# Nanobody design against a BolA/IbaG family protein

The target is a BolA/IbaG family iron-sulfur metabolism protein from Pseudomonadota. Its site comprises the N-terminal helix, a nearby strand and a glycine-rich stretch containing a tryptophan. All structures and outcomes here are computational predictions, not assay results.

Target sequence: MIADEMQERLRELQPSRLEIIDESEGHRGHGGWREGGETHFRIVIASPQFAGLGRVAQHRLVHRTLGDIVPRIHALALELAES

Starting nanobody: QVQLQESGGGLVEAGGSLRLSCLGSGLALRDYDGGWFRQAPGKEREFVASISNNGVILNYADSVKGRFTISRDNAKNTVYLQMSSLKPEDTAVYYCAGRRRGLPPVWGQGTQVTVSS

The two are predicted to dock like this:
């Protein structure tokens, strides 16, 4: 799943807070649990590696860390949270 | 033999808020993805929200996005559902569920939420 890949890559930033929300239209999956469309994500993240970086640099760091996942999805919203 | 216990349901006016809790009893919720489902009279049980065992991956039904927030506190062995901007359509029995790879889901007994206009 793309969300699992995102989680694995974002561990590099040693986040103090990490939430990955699939905001795509979903469909009913196994046992009635939702399985999302994996096209639209919102990520809430706080990281000690943001220290000393302005907001643009923080966004760029997250995008670089996600790397080739980013072109595989349609939309990504980042929330850069305080720890 | 109840391993999940919901609480926090009740009667609330439209536009109001409620917080549901799901306590693991004899079950370590940190090993499970947590979920909330609901069932209104005469309808199939439907998915509301889920949260992975470590709290990172979150999913919401389209009908509740922006109004409901799932969370967990593994130290308290509890999963929560914060419900805001409640509508009469949200009236249902709400069930907590735990899911672990390779095992059947575990279900709570349910808590009634009634939203009056």
């Amino acid at each position: 799943m793309i969300a699992d890949e995102m989680q694995e890559r974002l561990r590099e930033l040693q986040p103090s807070r990490l939430e990955i929300i699939d905001e795509s239209e979903g469909h009913r999956g196994h046992g009635g649990w939702r399985e999302g469309g994996e096209t639209h994500f919102r990520i809430v993240i706080a990281s000690p590696q943001f220290a000393g970086l302005g907001r643009v640099a923080q966004h760029r760091l997250v995008h670089r860390t996600l790397g080739d996942i980013v072109p595989r999805i349609h939309a990504l919203a980042l929330e850069l949270a305080e720890s | 033999q109840v391993q999940l216990q919901e609480s926090g349901g009740g009667l609330v006016e439209a536009g109001g808020s409620l917080r549901l809790s799901c306590l693991g009893s004899g079950l370590a919720l940190r090993d499970y993805d947590g979920g909330w489902f609901r069932q209104a009279p005469g309808k199939e049980r439907e998915f509301v929200a889920s949260i992975s065992n470590n709290g990172v991956i979150l999913n919401y039904a389209d009908s509740v996005k922006g109004r409901f927030t799932i969370s967990r506190d593994n130290a308290k062995n509890t999963v929560y559902l914060q419900m805001s901007s409640l509508k009469p359509e949200d009236t249902a029995v709400y069930y907590c569920a735990g899911r672990r790879r390779g095992l059947p889901p575990v279900w709570g007994q349910g808590t009634q939420v009634t939203v009056s206009s």

Numbering is sequential along each chain, with no antibody scheme applied. At the start, binder V56 and L58 in CDR2 form backbone hydrogen bonds with target I20 and D22. Binder F37, F47, S50 and R99 surround target W33, and binder E44 forms a salt bridge with target R28.

All mutations are in the binder. Each mutant is built on and compared with the running best, initially the starting nanobody, and its mutations carry forward only if it takes over that role.

## 1. G34M, V56K, R99M

Binder G34 grazes target W33, R99 rests against that ring, and V56 contacts target Q7, L18 and I20. With these mutations in place, the binder is predicted to bind far worse.

No reliable pose emerges. Lysine may suit the largely nonpolar patch under V56 poorly, but any of the three changes could be responsible.

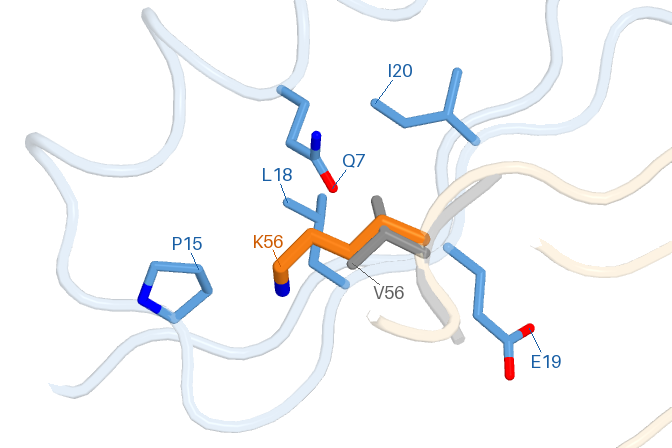
V56K overlaid on the earlier pose near target Q7, L18 and I20, with the old side chain gray, the new one orange and target residues blue. These views use one predicted model apiece and draw its polar contacts as dashes; the text counts only contacts that most of the models share.

## 2. G98V

Binder G98, in CDR3, only brushes target W33. With G98V, the modelled binder grips the target about the same, and the mutation is not kept.

Valine also stays at the ring's margin. Binder R101 gains a salt bridge with target D4, while binder E44 and N54 lose their links to target R28 and Q7, changes that may offset each other.

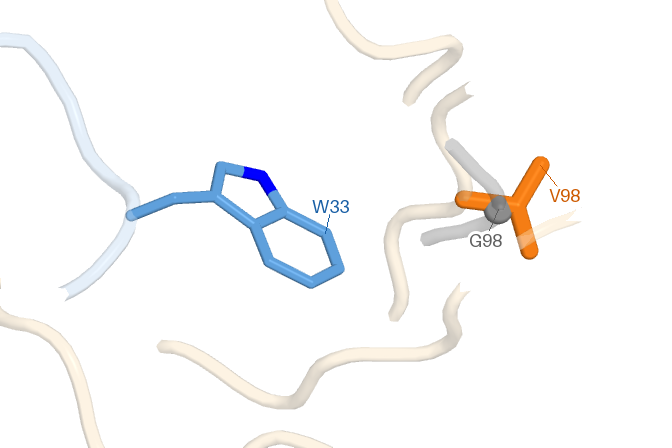
G98V beside target W33.

## 3. I57W, L58Y

Binder I57 lies against target A3 and D4, and L58 against target E19 and I21. Under this pair, predicted binding is far worse.

The complex cannot be modelled with confidence. Two larger rings may crowd the pairing between CDR2 and the target strand, though their effects cannot be separated.

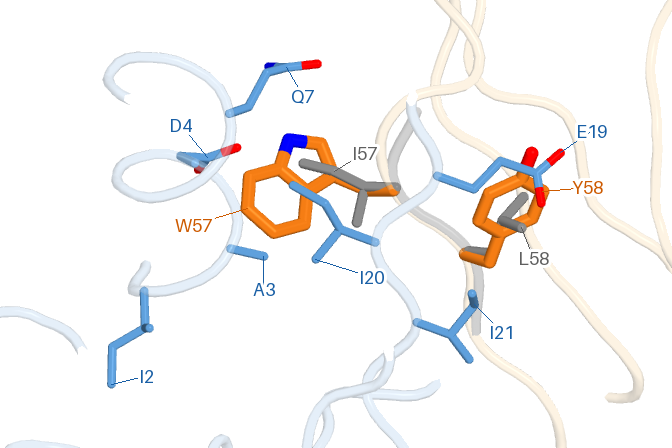
I57W and L58Y overlaid on the earlier pose near target A3, D4, E19 and I21.

## 4. G34V, I57V

Binder G34 is at the edge of target W33, and I57 meets target A3 and D4. Applied together, these mutations are predicted to be detrimental to binding.

V34 remains marginal, though binder D33 now touches target W33. V57 keeps target A3 but no longer reaches D4, so reduced packing against the helix is one possible cause.

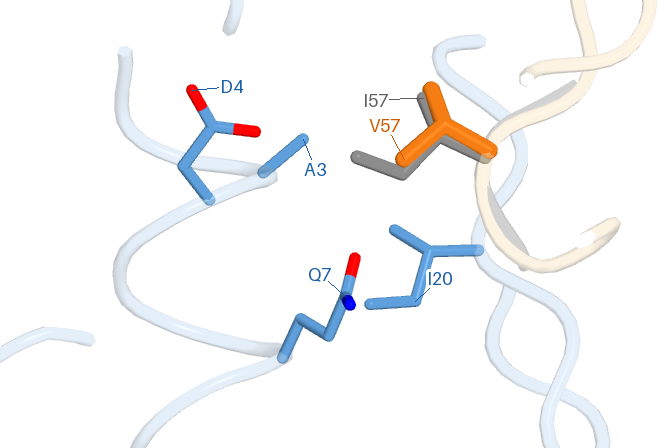
I57V near target A3 and D4.

## 5. L58F, P105D

Binder L58 covers target E19 and I21, while P105 has no consistent contact. With both replaced, predicted binding rises, and this mutant becomes the running best.

F58 keeps the same neighbours and backbone hydrogen bonds, perhaps covering the strand more fully. D105 adds a hydrogen bond to target W33, whose ring NH is a natural partner for a carboxylate. Either or both could explain the gain.

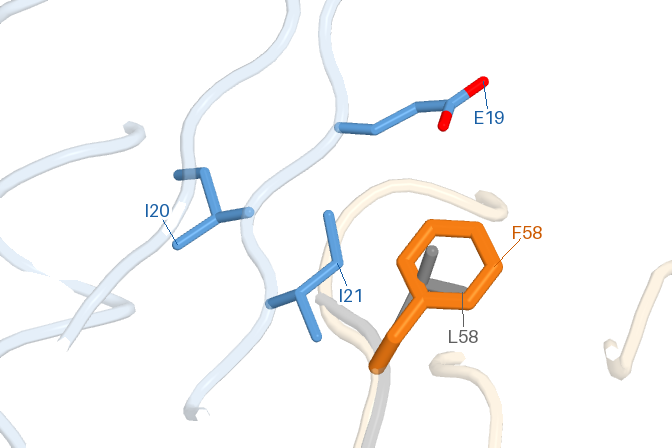
L58F beside target E19, I20 and I21.

## 6. I57L, R99F

Binder I57 contacts target A3 and D4, and R99 flanks target W33. Under these mutations, the interface is expected to become far weaker.

No dependable pose is found. Leucine branches differently from isoleucine, and phenylalanine lacks arginine's charge and flexibility, so either could disturb the fit.

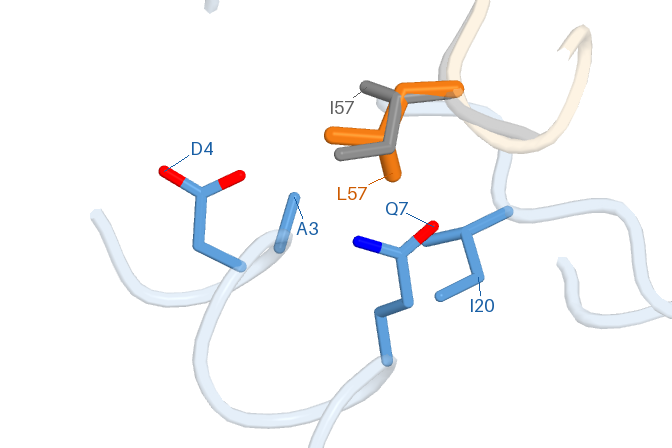
I57L overlaid on the earlier pose near target A3 and D4.

## 7. N59K

In the running best, binder N59 hydrogen-bonds to target R34. With N59K in place, the binder is predicted to bind better, making this the new running best.

K59 lies along target R34 and hydrogen-bonds to its backbone. Lysine's long chain probably supplies both packing and reach to the carbonyl. The gain comes despite binder D62 now sitting near the like-charged target E25.

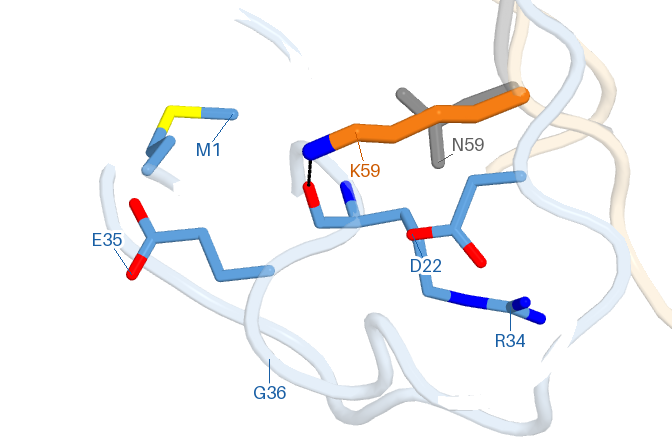
N59K near target D22, R34 and E35.

## 8. K59Q

Binder K59 contacts target R34 through packing and a backbone hydrogen bond. With K59Q, the binder is predicted to grip the target worse, so lysine stays.

Glutamine only skims target D22 and R34. Like asparagine, it is shorter than lysine and neutral, which suggests that length, positive charge or both matter here.

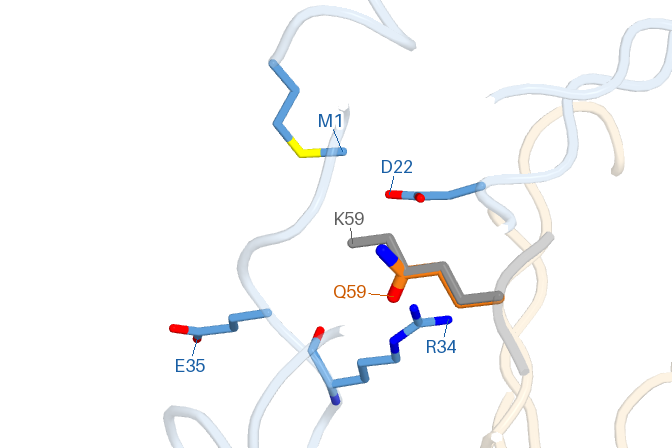
K59Q near target D22 and R34.

## 9. D31Y, N54T, G98V

Binder D31 has no lasting contact, N54 by now only grazes target Q7, and G98 brushes target W33. Under these mutations, computed binding is better, and all three enter the running best.

T54 both hydrogen-bonds to target Q7 and rests against it. Y31 makes no consistent contact, V98 remains marginal, and binder A97 loses contact with target W33. Threonine offers the clearest explanation, especially as G98V alone is neutral in mutant 2, but its effect is not isolated.

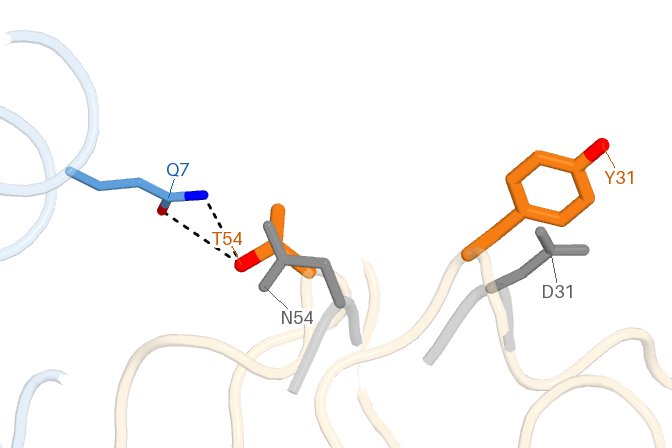
N54T and D31Y, shown with target Q7.

## 10. G35N, R99H

Binder G35 lightly touches target W33. R99 lies against that ring and, in the running best, forms a salt bridge with target E35. This pair is predicted to be detrimental to binding.

N35 and H99 both contact target W33, but histidine does not keep the salt bridge. Binder K59 trades the backbone of target R34 for target D22 and S24, and binder E44 loses target R28. The new contacts apparently do not repay the losses.

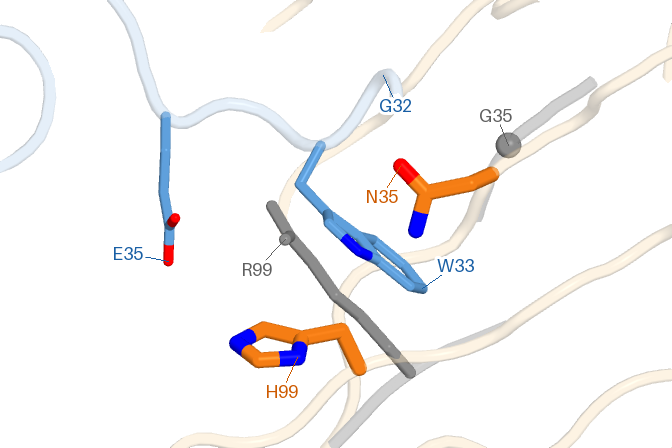
R99H and G35N near target G32, W33 and E35.

## 11. G35D

Binder G35 sits at the fringe of target W33. With aspartate there, predicted binding drops.

D35 finds no stable partner, and the pose moves. Binder F37 loses target G32 and W33, and binder E44 loses target R28, although K59 picks up target D22, S24 and W33. This single change suggests that the room left by glycine helps seat the tryptophan.

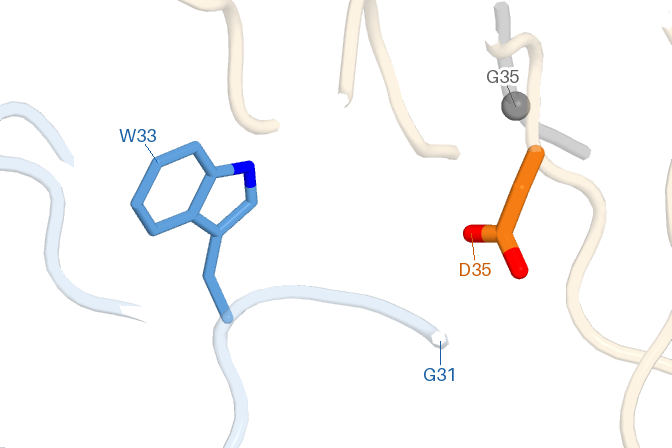
G35D near target G31 and W33.

## 12. T54L, G55I, K59N

Binder T54 hydrogen-bonds to target Q7, G55 has no regular contact, and K59 holds target R34. Under these mutations, the modelled interface becomes far weaker.

L54 only grazes target Q7, I55 target L18, and N59 target D22, R34 and G36. Binder R99 also loses its salt bridge with target E35. Undoing N59K probably contributes, and leucine cannot replace threonine's hydrogen bond.

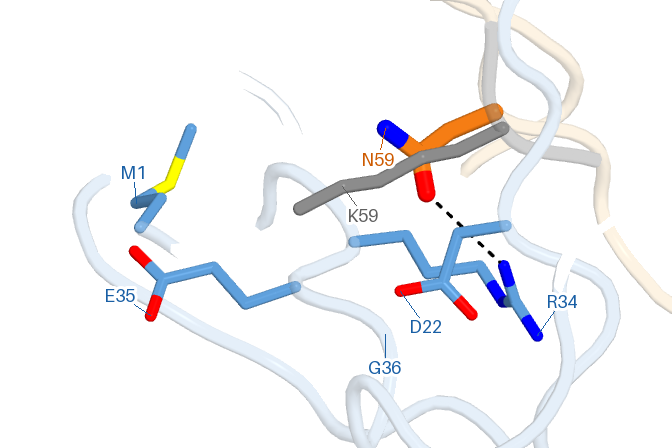
K59N near target D22, R34 and G36.

## 13. G35L, I57N, R99V

Binder G35 borders target W33, I57 contacts target A3 and D4, and R99 engages target W33 and E35. With these mutations in place, the binder is expected to bind far worse.

No trustworthy pose results. Added bulk at 35, polarity at 57 and lost charge at 99 are all plausible causes.

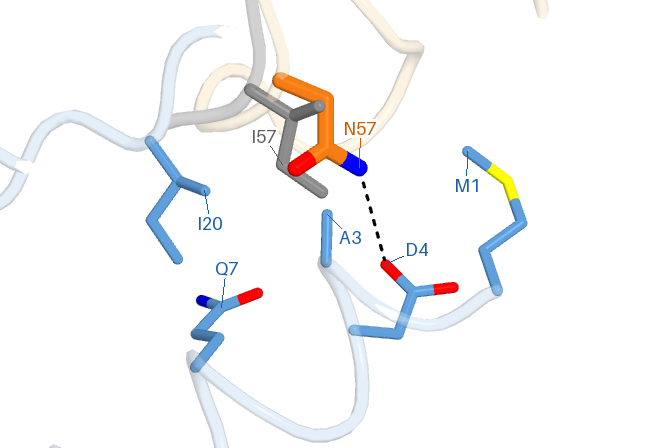
I57N near target A3, D4 and Q7.

## 14. T54S

Binder T54 meets target Q7 with a hydrogen bond and close packing. With T54S, the modelled binder grips about the same, and threonine is retained.

Serine keeps the hydrogen bond without the packing, suggesting that the hydroxyl matters more than threonine's methyl group.

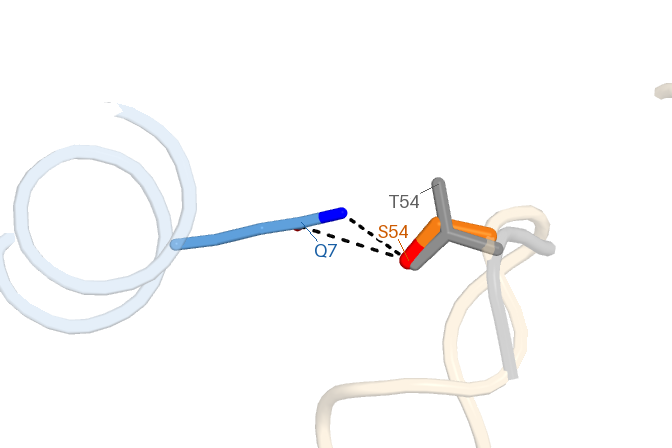
T54S beside target Q7.

## 15. G35R, T54Q, D105F

Binder G35 brushes target W33, while T54 and D105 hydrogen-bond to target Q7 and W33 respectively. Under these mutations, predicted binding is far worse.

R35 forms a salt bridge with target E35, K59 forms one with target D22, and Q54 hydrogen-bonds to target Q7 and R11. However, F105 has no steady partner, and the pose shifts, separating binder F37, F47 and S50 from target G32, R34 and W33 respectively. New polar links seem unable to replace that packing.

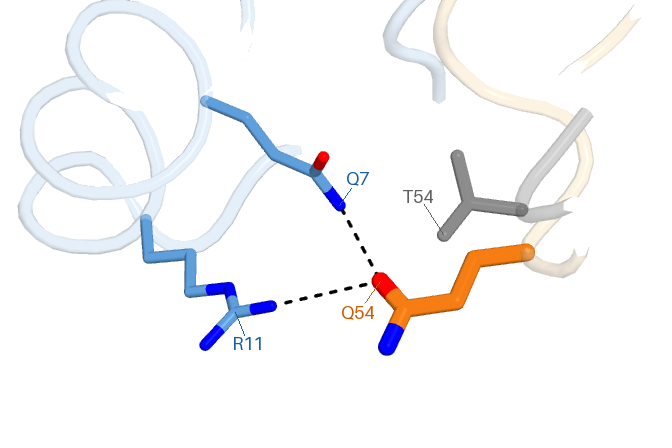
T54Q near target Q7 and R11.

## 16. G35V, S50V, I57L

Binder G35 skims target W33, S50 sits against it, and I57 contacts target A3 and D4. Applied together, these mutations are predicted to be highly detrimental.

The pose is too uncertain to read. Two valines may crowd the tryptophan, but I57L, also present in mutant 6, could contribute too.

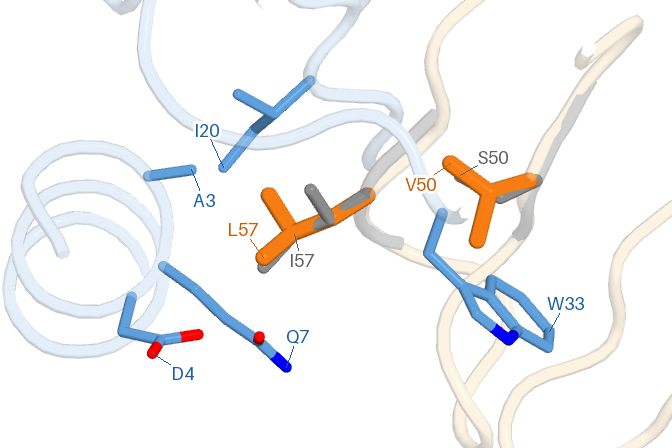
I57L and S50V overlaid on the earlier pose near target A3, D4 and W33.

## 17. G34I, F58R

Binder G34 grazes target W33, and F58 covers target E19 and I21. With both changed, computed binding drops sharply.

I34 stays marginal. R58 keeps the backbone pairing and gains a salt bridge with target E19, but leaves I21. Binder K59 and Y60 lose their hydrogen bonds to target R34, and T54 its packing against target Q7. Covering I21 may matter more than pairing charges, though G34I could share the blame.

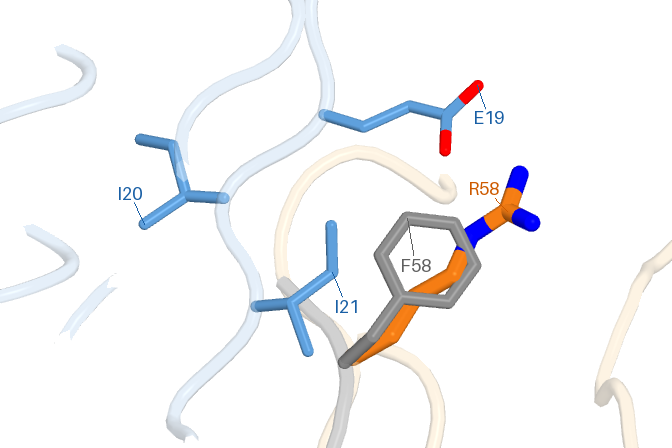
F58R beside target E19, I20 and I21.

## 18. G55V, F58L

Binder G55 makes no sustained contact, and F58 lies over target E19 and I21. Under these mutations, the interface is predicted to become far weaker.

V55 finds no partner, and L58 retains the same neighbours and backbone bonds, so the contacts do not explain the drop. Valine may strain the CDR2 turn, or leucine may cover less surface.

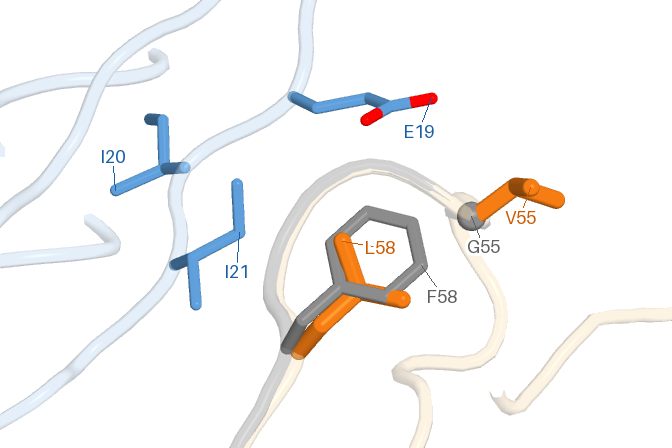
F58L and G55V, shown with target E19, I20 and I21.

## 19. G55W

Binder G55 has no persistent contact with the target. With G55W in place, the binder is predicted to bind worse.

W55 also makes no stable contact. Binder D33 gains contact with target W33, but V56 loses its packing against target I20. Glycine may permit a backbone shape that positions its neighbour, which would also fit mutants 12 and 18.

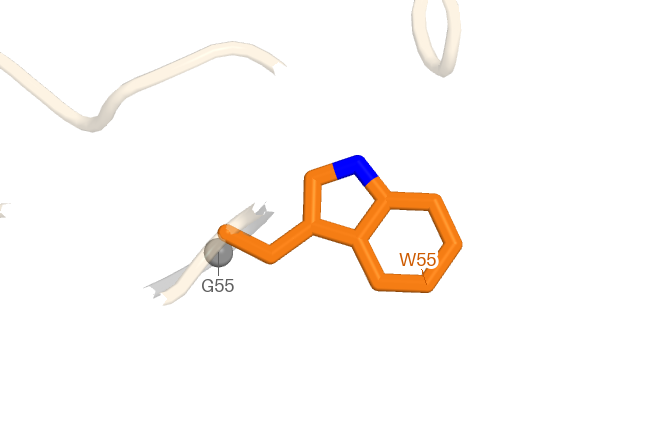
G55W, with no target residue close enough to be drawn.

## What the predictions favor

The best design overall is mutant 9, carrying D31Y, N54T, L58F, N59K, G98V and P105D. It has a confidently modelled interface and is predicted to bind far better than the start.

Final sequence: QVQLQESGGGLVEAGGSLRLSCLGSGLALRYYDGGWFRQAPGKEREFVASISNTGVIFKYADSVKGRFTISRDNAKNTVYLQMSSLKPEDTAVYYCAVRRRGLPDVWGQGTQVTVSS

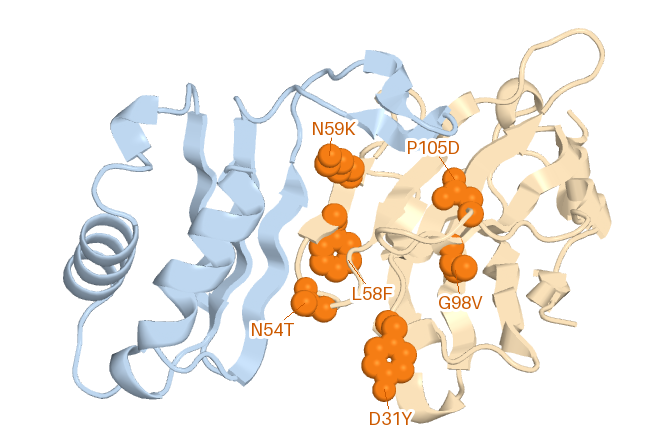
The whole final complex, with the target pale blue, the binder pale orange and side chains that differ from the start as orange spheres.

The predictions favor a CDR2 that pairs its backbone with target I20 and D22, with binder V56 against target L18 and I20, I57 against the helix, and F58 over target E19 and I21. They favor a small hydroxyl side chain at binder 54 for target Q7, and lysine at 59 for target R34.

Around target W33, the favored arrangement has aromatic binder F37 and F47, a small S50, a hydrogen-bond acceptor at 105, and R99, which also reaches target E35. Binder E44 pairs with target R28.

The predictions argue against replacing binder G35 or G55, each costly in a single mutant, and against trading packing for new salt bridges. Every mutant altering binder G34, I57 or R99 also fares worse, although those mutations only appear in combination with others.